Substitutions in a nanobody designed against a Patescibacteria transcriptional repressor

The target was a transcriptional repressor from a Patescibacteria bacterium, possibly a single domain of it: MHDEPLDAAYYQDLLREHELSVTPFRVKLLKLLAKLSVPLSVQNIAAKFDEAVDKVTLYRNLEAFEHAGLVCRMYFNGQEALYEQRFTDHHHHHLICTNCGRIEDVAGCSIETPRTGSGFKINHHHLEFYGLCHECQLKKQGII

The starting nanobody, numbered sequentially rather than by an antibody scheme, was: EVQLVESGGGLVQAGGSLRLSCVASGITFSSDQLAWYRQPPGNERDWVATIKGDIIVYADSVKGRFTVSRDNAKNTLYLQMNSLEPEDTATYYCWDYDSKIWGQGTLVTVSS

This is the structural model for those sequences.
């Protein structure tokens, strides 16, 4: 298994494939998003940069990435928007235990895109699942 | 070694507010999953809220009244409790899912 290419050429090509202008800021932003394993707010994404970042510029580029399908915008419990990248194989869904609050990540998605008779273009989906984690199931059964 | 220390509990009248703190050592909040639990007198511990990264989820009984936040510079997790009810009376604990370490707890008493 070879290392994931971290050079600018990979991200420049990614921008071109999604019909986005190539800028140094967009390349840096994609590199940063590729390293994150959890969704983050605009404020916390900005805090990951070594230098101060104009939040309006960051927000505008995240919107462009969302429109192009490179990021997903999501909300948890009415909180501010969180952003997660969608351009690597590390697609994540969240499993949430309603008893103990444990959050587990599930890589991959086997859900088929619905067929539409209207020609509706589906760009992305967002899923989270609620239930009982294995430990809570065992506790309810008296096993532990 | 992971240590969790809760504080900020006390006596408050119904409708009032309190802010609890949990100071953690031996872990980095930005990489770990933490929770608030509570144990009402004579009952088992109940889950209150969980934080992982910027994802925050709440038990139904506290949604809209309780807010979780954190200060990474102080390695501190907060629980802001508003519109308190006598049923919120409990010892409140923070908990680390990875190390399975509990704090010692801080008592909150809500009088009617």
């Amino acid at each position: 298994m070879h290392d994931e290419p971290l050079d600018a050429a990979y991200y420049q090509d990614l921008l071109r494939e999604h019909e986005l202008s190539v800028t140094p800021f967009r390349v840096k932003l994609l590199k940063l998003l590729a390293k994150l394993s959890v969704p983050l707010s605009v404020q916390n994404i900005a805090a990951k940069f070594d230098e101060a970042v104009d939040k309006v510029t960051l927000y505008r580029n995240l919107e462009a990435f969302e429109h192009a399908g490179l990021v997903c915008r999501m909300y948890f419990n009415g909180q501010e928007a969180l952003y997660e990248q969608r351009f690597t194989d590390h697609h994540h869904h969240h499993l949430i235990c309603t008893n103990c609050g444990r959050i587990e990540d599930v890589a991959g998605c086997s859900i088929e895109t619905p067929r539409t008779g209207s020609g509706f273009k589906i760009n992305h989906h967002h899923l989270e699942f609620y239930g009982l984690c294995h430990e809570c199931q065992l506790k309810k059964q008296g096993i532990i | 070694e992971v240590q969790l220390v809760e504080s900020g509990g006390g006596l408050v009248q119904a409708g009032g507010s309190l802010r609890l703190s949990c100071v953690a050592s031996g872990i980095t909040f930005s990489s770990d999953q933490l929770a608030w639990y509570r144990q009402p007198p004579g009952n088992e511990r109940d889950w209150v809220a969980t934080i992982k990264g910027d994802i925050i989820v709440y038990a139904d009984s506290v949604k809209g009244r309780f807010t979780v936040s954190r200060d990474n510079a102080k390695n501190t997790l907060y629980l802001q409790m508003n519109s308190l009810e006598p049923e919120d009376t409990a010892t409140y604990y923070c908990w680390d899912y990875d190390s399975k370490i509990w704090g010692q707890g801080t008592l909150v008493t809500v009088s009617s």

All structures and binding effects were predicted from computer models, and none was measured.

The first step combined Ser30Phe in the binder's CDR1 with Lys52Trp in CDR2. Ser30 had no steady target contact, while Lys52 lay against the target's Ile103 and formed a salt bridge with Asp105. Modelling suggested better binding, and this variant became the parent sequence. Phe30 packed against target residues Leu36, Leu40 and Lys48, and Trp52 against Val38, Pro39, His94, Ile103 and Asp105. The added nonpolar contact probably outweighed the lost salt bridge, though the two contributions could not be separated.

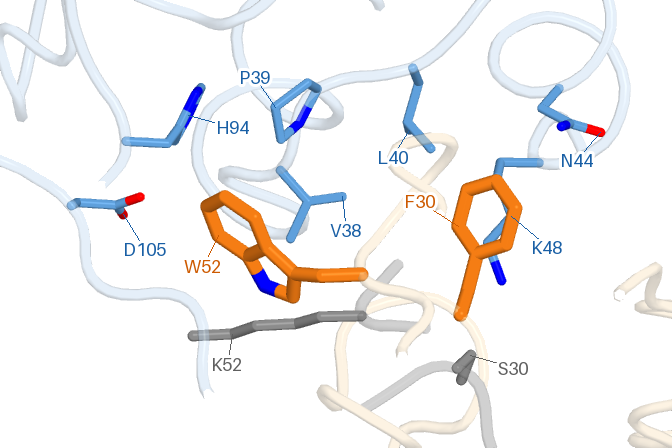
Lys52Trp and Ser30Phe near target Val38, Pro39, Leu40, Lys48, His94 and Asp105, with old side chains gray, new ones orange and target residues blue. Throughout, dashed lines are the polar contacts of just the one model drawn; the text counts only contacts that most of the models share.

Ser31Asn and Asp54Arg came next. Ser31 grazed the target's Leu36 and Val38. Asp54 hydrogen-bonded to the target's Pro39 backbone, Ser41 and Asn44, and touched Leu40 and Leu82. The predicted result was a loss relative to the parent sequence. The variant could not be placed reliably, but a long, positive arginine may have been unable to replace aspartate's short-range hydrogen bonds.

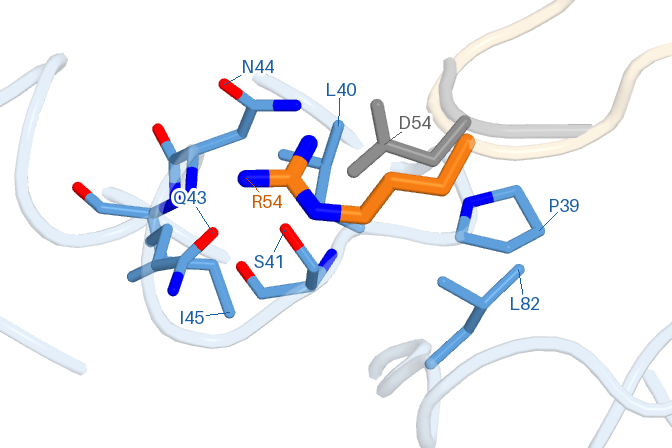
Asp54Arg, overlaid on the earlier pose, near target Pro39, Ser41 and Asn44.

Step three paired Trp52Val with Val57Gln in CDR2, where Trp52 spanned the target's Val38, Pro39, His94, Ile103 and Asp105, and Val57 touched Phe76 and Ile96. With these substitutions, binding was expected to weaken sharply. No trustworthy pose emerged. Shrinking the ring and putting a polar amide on a hydrophobic patch could each have been costly.

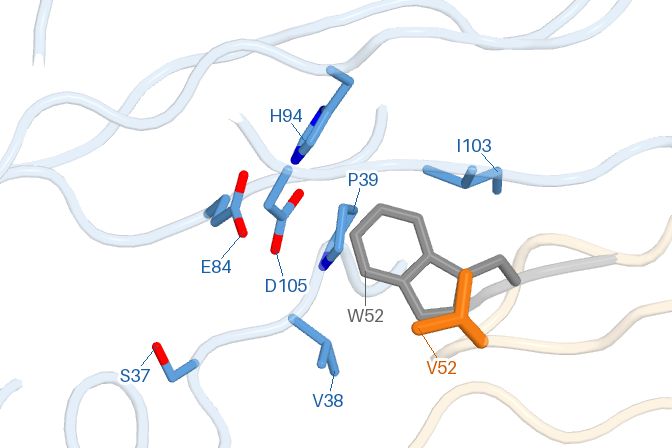
Trp52Val near target Val38, Pro39, His94, Ile103 and Asp105.

Ser31Leu was then tried alone, replacing the serine that only brushed the target's Leu36 and Val38. This binder was predicted to engage the target more tightly and became the parent sequence. Leu31 packed against both residues, suggesting that a longer, nonpolar side chain filled space that serine had left open.

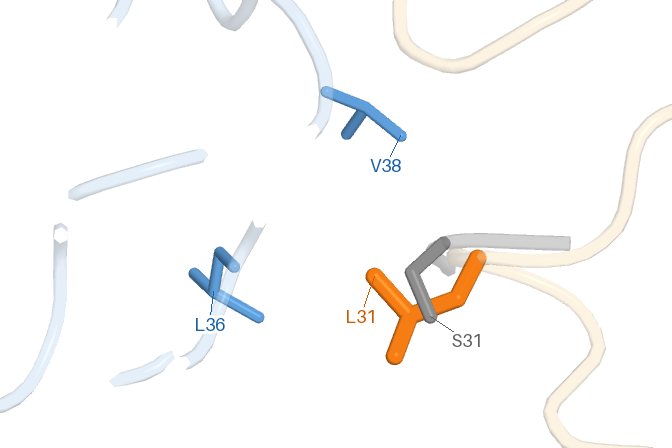
Ser31Leu beside target Leu36 and Val38.

Step five joined Phe29Ser in CDR1 with Ile55Leu in CDR2. Phe29 made no lasting target contact, and Ile55 rested on the target's Pro39 and Phe76. The calculations suggested much poorer binding. With no dependable pose, contacts could not explain this. Phenylalanine at this position often anchors CDR1 in the nanobody's core, so its removal may have loosened the loop.

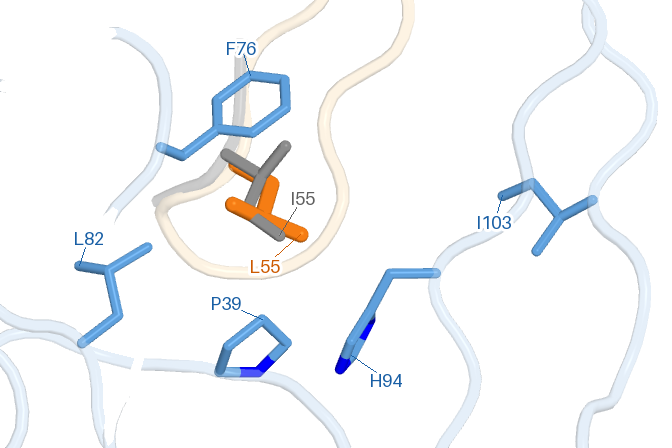
Ile55Leu near target Pro39, Phe76, Leu82, His94 and Ile103.

Asp54Tyr and Ile55Gly altered the binder's hydrogen-bonding partner for target Ser41 and Asn44, along with its neighbor on Pro39 and Phe76. The computed result was a large loss against the parent sequence. The binding arrangement was uncertain. Tyrosine may have crowded the polar site, while glycine would have removed nonpolar contact and made the loop more flexible.

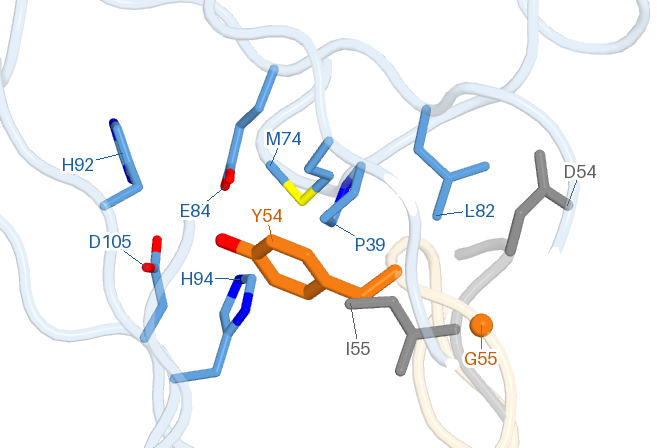
Asp54Tyr and Ile55Gly, overlaid on the earlier pose, near target Pro39, Leu82 and His94.

Step seven introduced Ile56Val in CDR2 and Tyr97Phe in CDR3. Ile56 hydrogen-bonded through its backbone to the target's Asn77. Tyr97 bonded to the target's Cys100 backbone and lay against Gly101 and Arg102. Binding was expected to stay about the same, and the parent sequence was retained. Val56 kept the backbone bond, and Phe97 kept the packing without the hydrogen bond, so the tyrosine hydroxyl appeared dispensable.

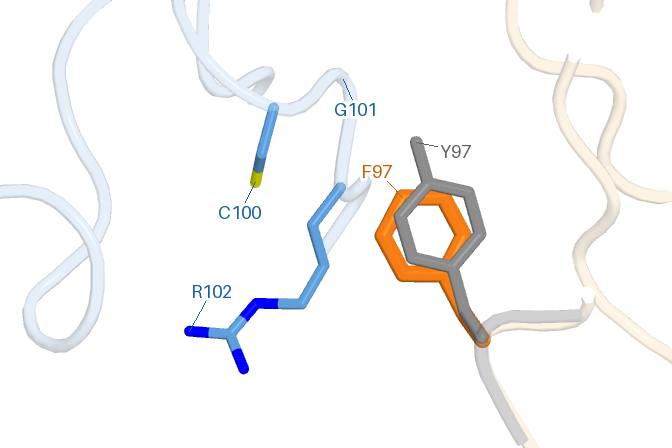
Tyr97Phe beside target Cys100, Gly101 and Arg102.

Ile56Val was next combined with Asp54Glu, changing the binder residues that bonded to target Asn77 and to Pro39, Ser41 and Asn44, respectively. The variant was predicted to bind far less tightly than the parent sequence. Val56 only skimmed the target's Phe76 and Asn77. Glu54 preserved the hydrogen bonds but brought its negative charge close to the target's Glu80. Since Val56 had just been tolerated, charge repulsion was the likelier cause.

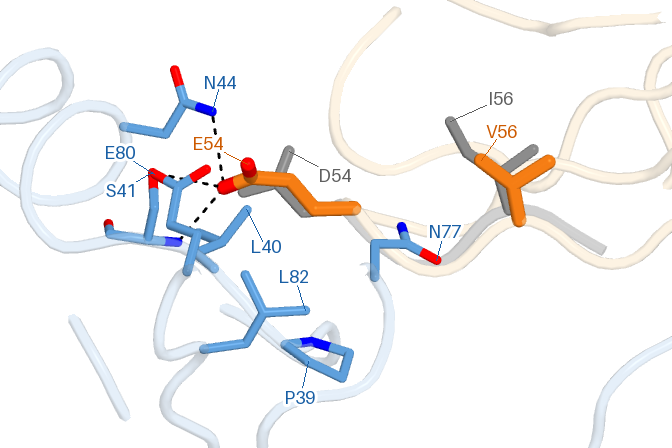
Asp54Glu and Ile56Val near target Ser41, Asn44, Asn77 and Glu80.

Step nine made Gly53Asn in CDR2 and Tyr97Met. Gly53 lightly touched the target's Val38, Pro39 and Leu40, while Tyr97 met Cys100, Gly101 and Arg102. Modelling pointed to much poorer binding and gave no convincing pose. A side chain at 53 may have crowded the target's loop, and methionine lacked the flat ring shared by tyrosine and phenylalanine.

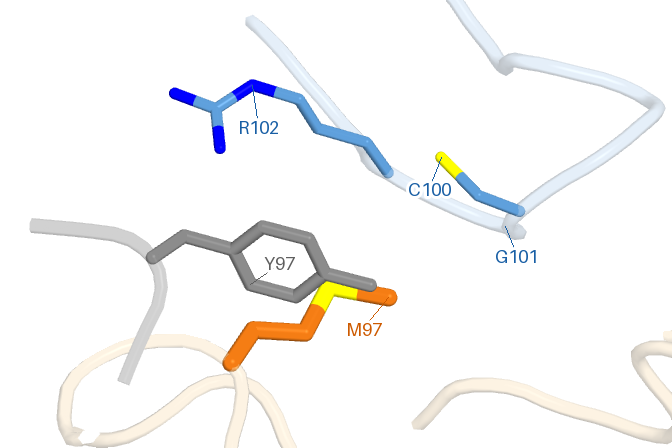
Tyr97Met near target Cys100, Gly101 and Arg102.

Leu31Phe and Tyr97Thr followed, at positions facing the target's Leu36 and Val38 and its Cys100 to Arg102 stretch, respectively. The prediction was a loss relative to the parent sequence. Phe31 kept both of leucine's partners, but Thr97 held no steady contact. Gains elsewhere, including a hydrogen bond from binder Asn72 to target Asn44, apparently did not make up for the missing ring at 97.

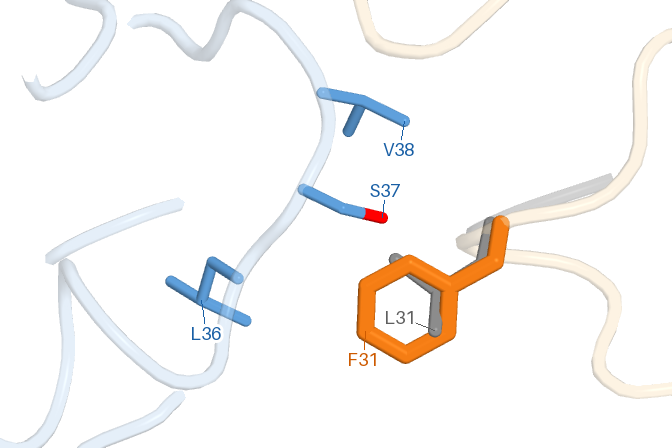
Leu31Phe beside target Leu36, Ser37 and Val38.

Step eleven paired Leu31Phe with Asp54Arg, replacing the leucine on target Leu36 and Val38 and the aspartate bonded to Ser41 and Asn44. Binding was expected to weaken greatly. The model again could not settle on a placement for an Arg54 variant, which cast suspicion on arginine without clearing Phe31.

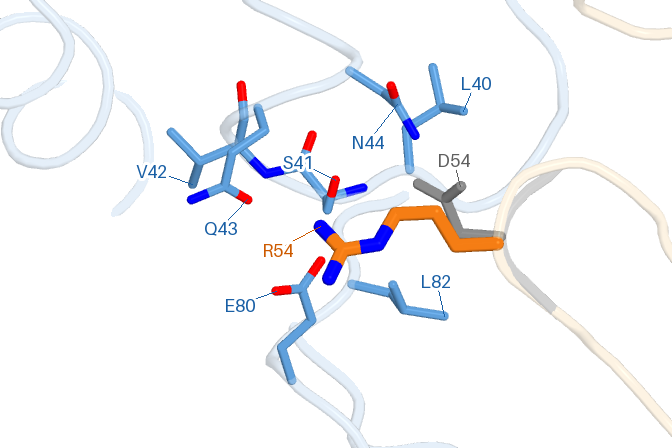
Asp54Arg, overlaid on the earlier pose, near target Ser41, Asn44 and Glu80.

Gly53Thr came with Asp98Thr in CDR3. Gly53 sat at the edge of the target's Val38, Pro39 and Leu40, and Asp98 formed a salt bridge with Arg102. This binder was predicted to engage less tightly than the parent sequence. Thr53 packed on Val38, but the binder's Trp52 lost Pro39 and His94, and Asp54 lost its backbone bond to Pro39. Thr98 made no steady contact. Both a displaced CDR2 and the missing salt bridge may have contributed.

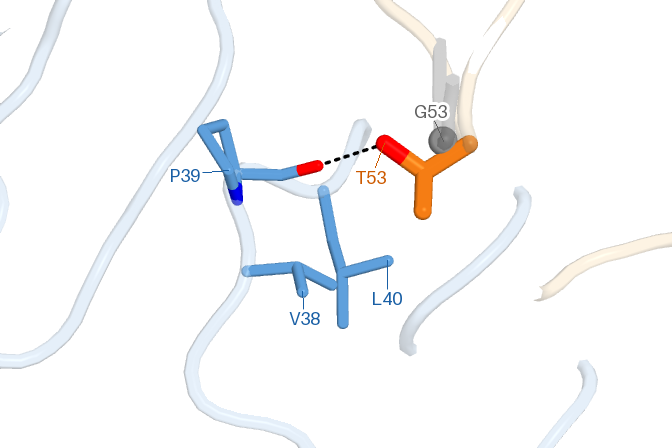
Gly53Thr beside target Val38, Pro39 and Leu40.

Step thirteen combined Leu31Met with Asp54Glu, again changing the binder's contacts with target Leu36 and Val38 and with Pro39, Ser41 and Asn44. The calculations indicated much poorer binding. Met31 merely grazed the target's Ser37 and Lys48. Glu54 lost the backbone bonds to Pro39 and Ser41 and once more approached Glu80, consistent with repulsion compounded by lost packing.

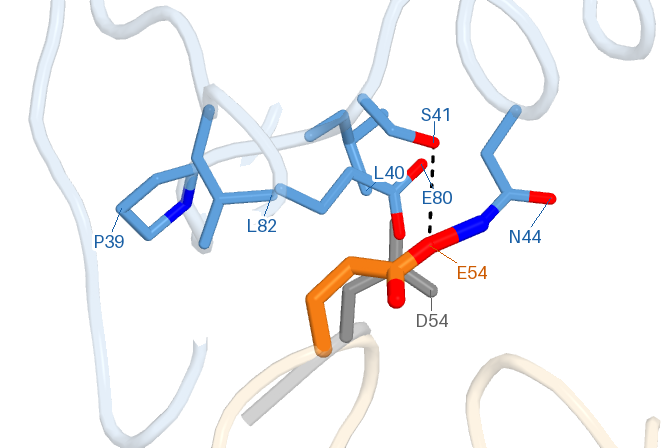
Asp54Glu near target Pro39, Ser41, Asn44 and Glu80.

Gly53Met and Asp54Tyr changed the adjacent binder residues that lay along the target's Val38 to Ser41 loop. The computed outcome was a large loss against the parent sequence. No reliable structure resulted, although two bulky side chains plausibly exceeded the room available.

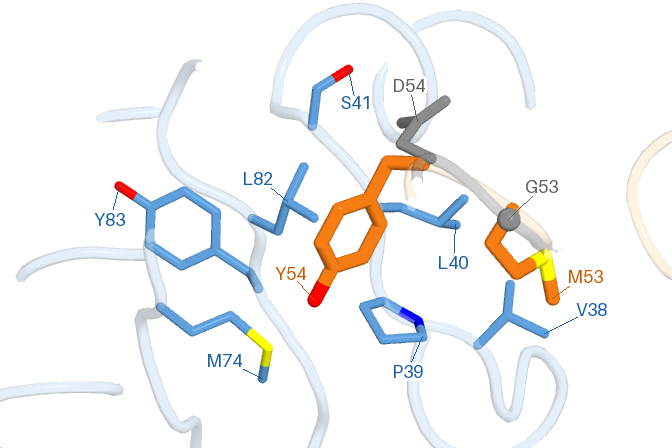
Asp54Tyr and Gly53Met, overlaid on the earlier pose, near target Val38, Pro39, Leu40 and Ser41.

Step fifteen paired Ile55Leu with Ser99Asn in CDR3. Ile55 touched the target's Pro39 and Phe76, and Ser99 had no steady partner. Binding was expected to improve, and both substitutions were kept. Leu55 retained those contacts and added the target's Leu82, His94 and Ile103, while the binder's Asn99 remained unengaged. Leucine's different branching probably suited this pocket, though it was never tested alone. That also made Phe29Ser the likelier source of the loss in step five.

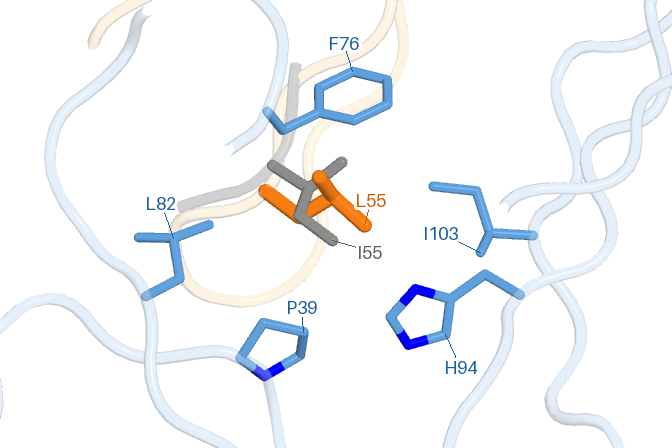
Ile55Leu among target Pro39, Phe76, Leu82, His94 and Ile103.

This variant was the best overall, carrying Ser30Phe, Ser31Leu, Lys52Trp, Ile55Leu and Ser99Asn. It was predicted to bind far better than the starting design, with moderate confidence in the modelled interface.

Its sequence was: EVQLVESGGGLVQAGGSLRLSCVASGITFFLDQLAWYRQPPGNERDWVATIWGDLIVYADSVKGRFTVSRDNAKNTLYLQMNSLEPEDTATYYCWDYDNKIWGQGTLVTVSS

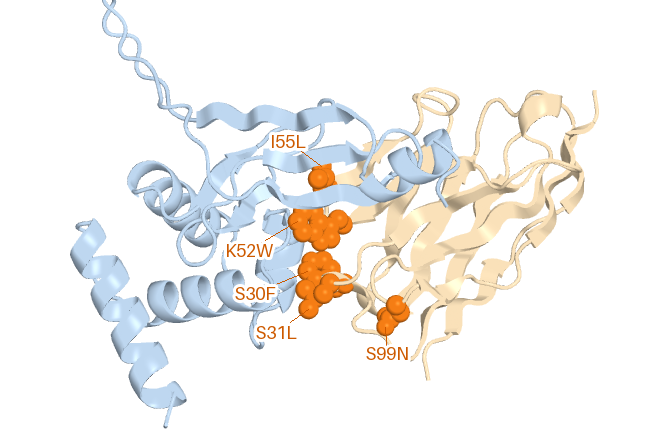
The final complex, with the target pale blue, the binder pale orange and side chains that differ from the start as orange spheres.

The predictions favored broad nonpolar coverage of this target: binder Phe30 and Leu31 around target Leu36, Val38 and Leu40, and binder Trp52, Leu55 and Val57 across Pro39, Phe76, His94, Ile96 and Ile103. They also favored an aromatic ring at binder position 97 against target Gly101 and Arg102. The unchanged binder residues Gln33, Tyr37 and Thr50 hydrogen-bonded to the target's backbone nearby, with Trp47 packed alongside.

In CDR2, the predictions preferred glycine at 53 and a short aspartate at 54 to bond with target Ser41 and Asn44. Every variant that enlarged either residue fared worse, including those that brought glutamate near target Glu80. Replacing the binder's Phe29 or Asp98, shrinking Trp52 or Ile55, or making Val57 polar also appeared worth avoiding, although each of these warnings came from paired substitutions.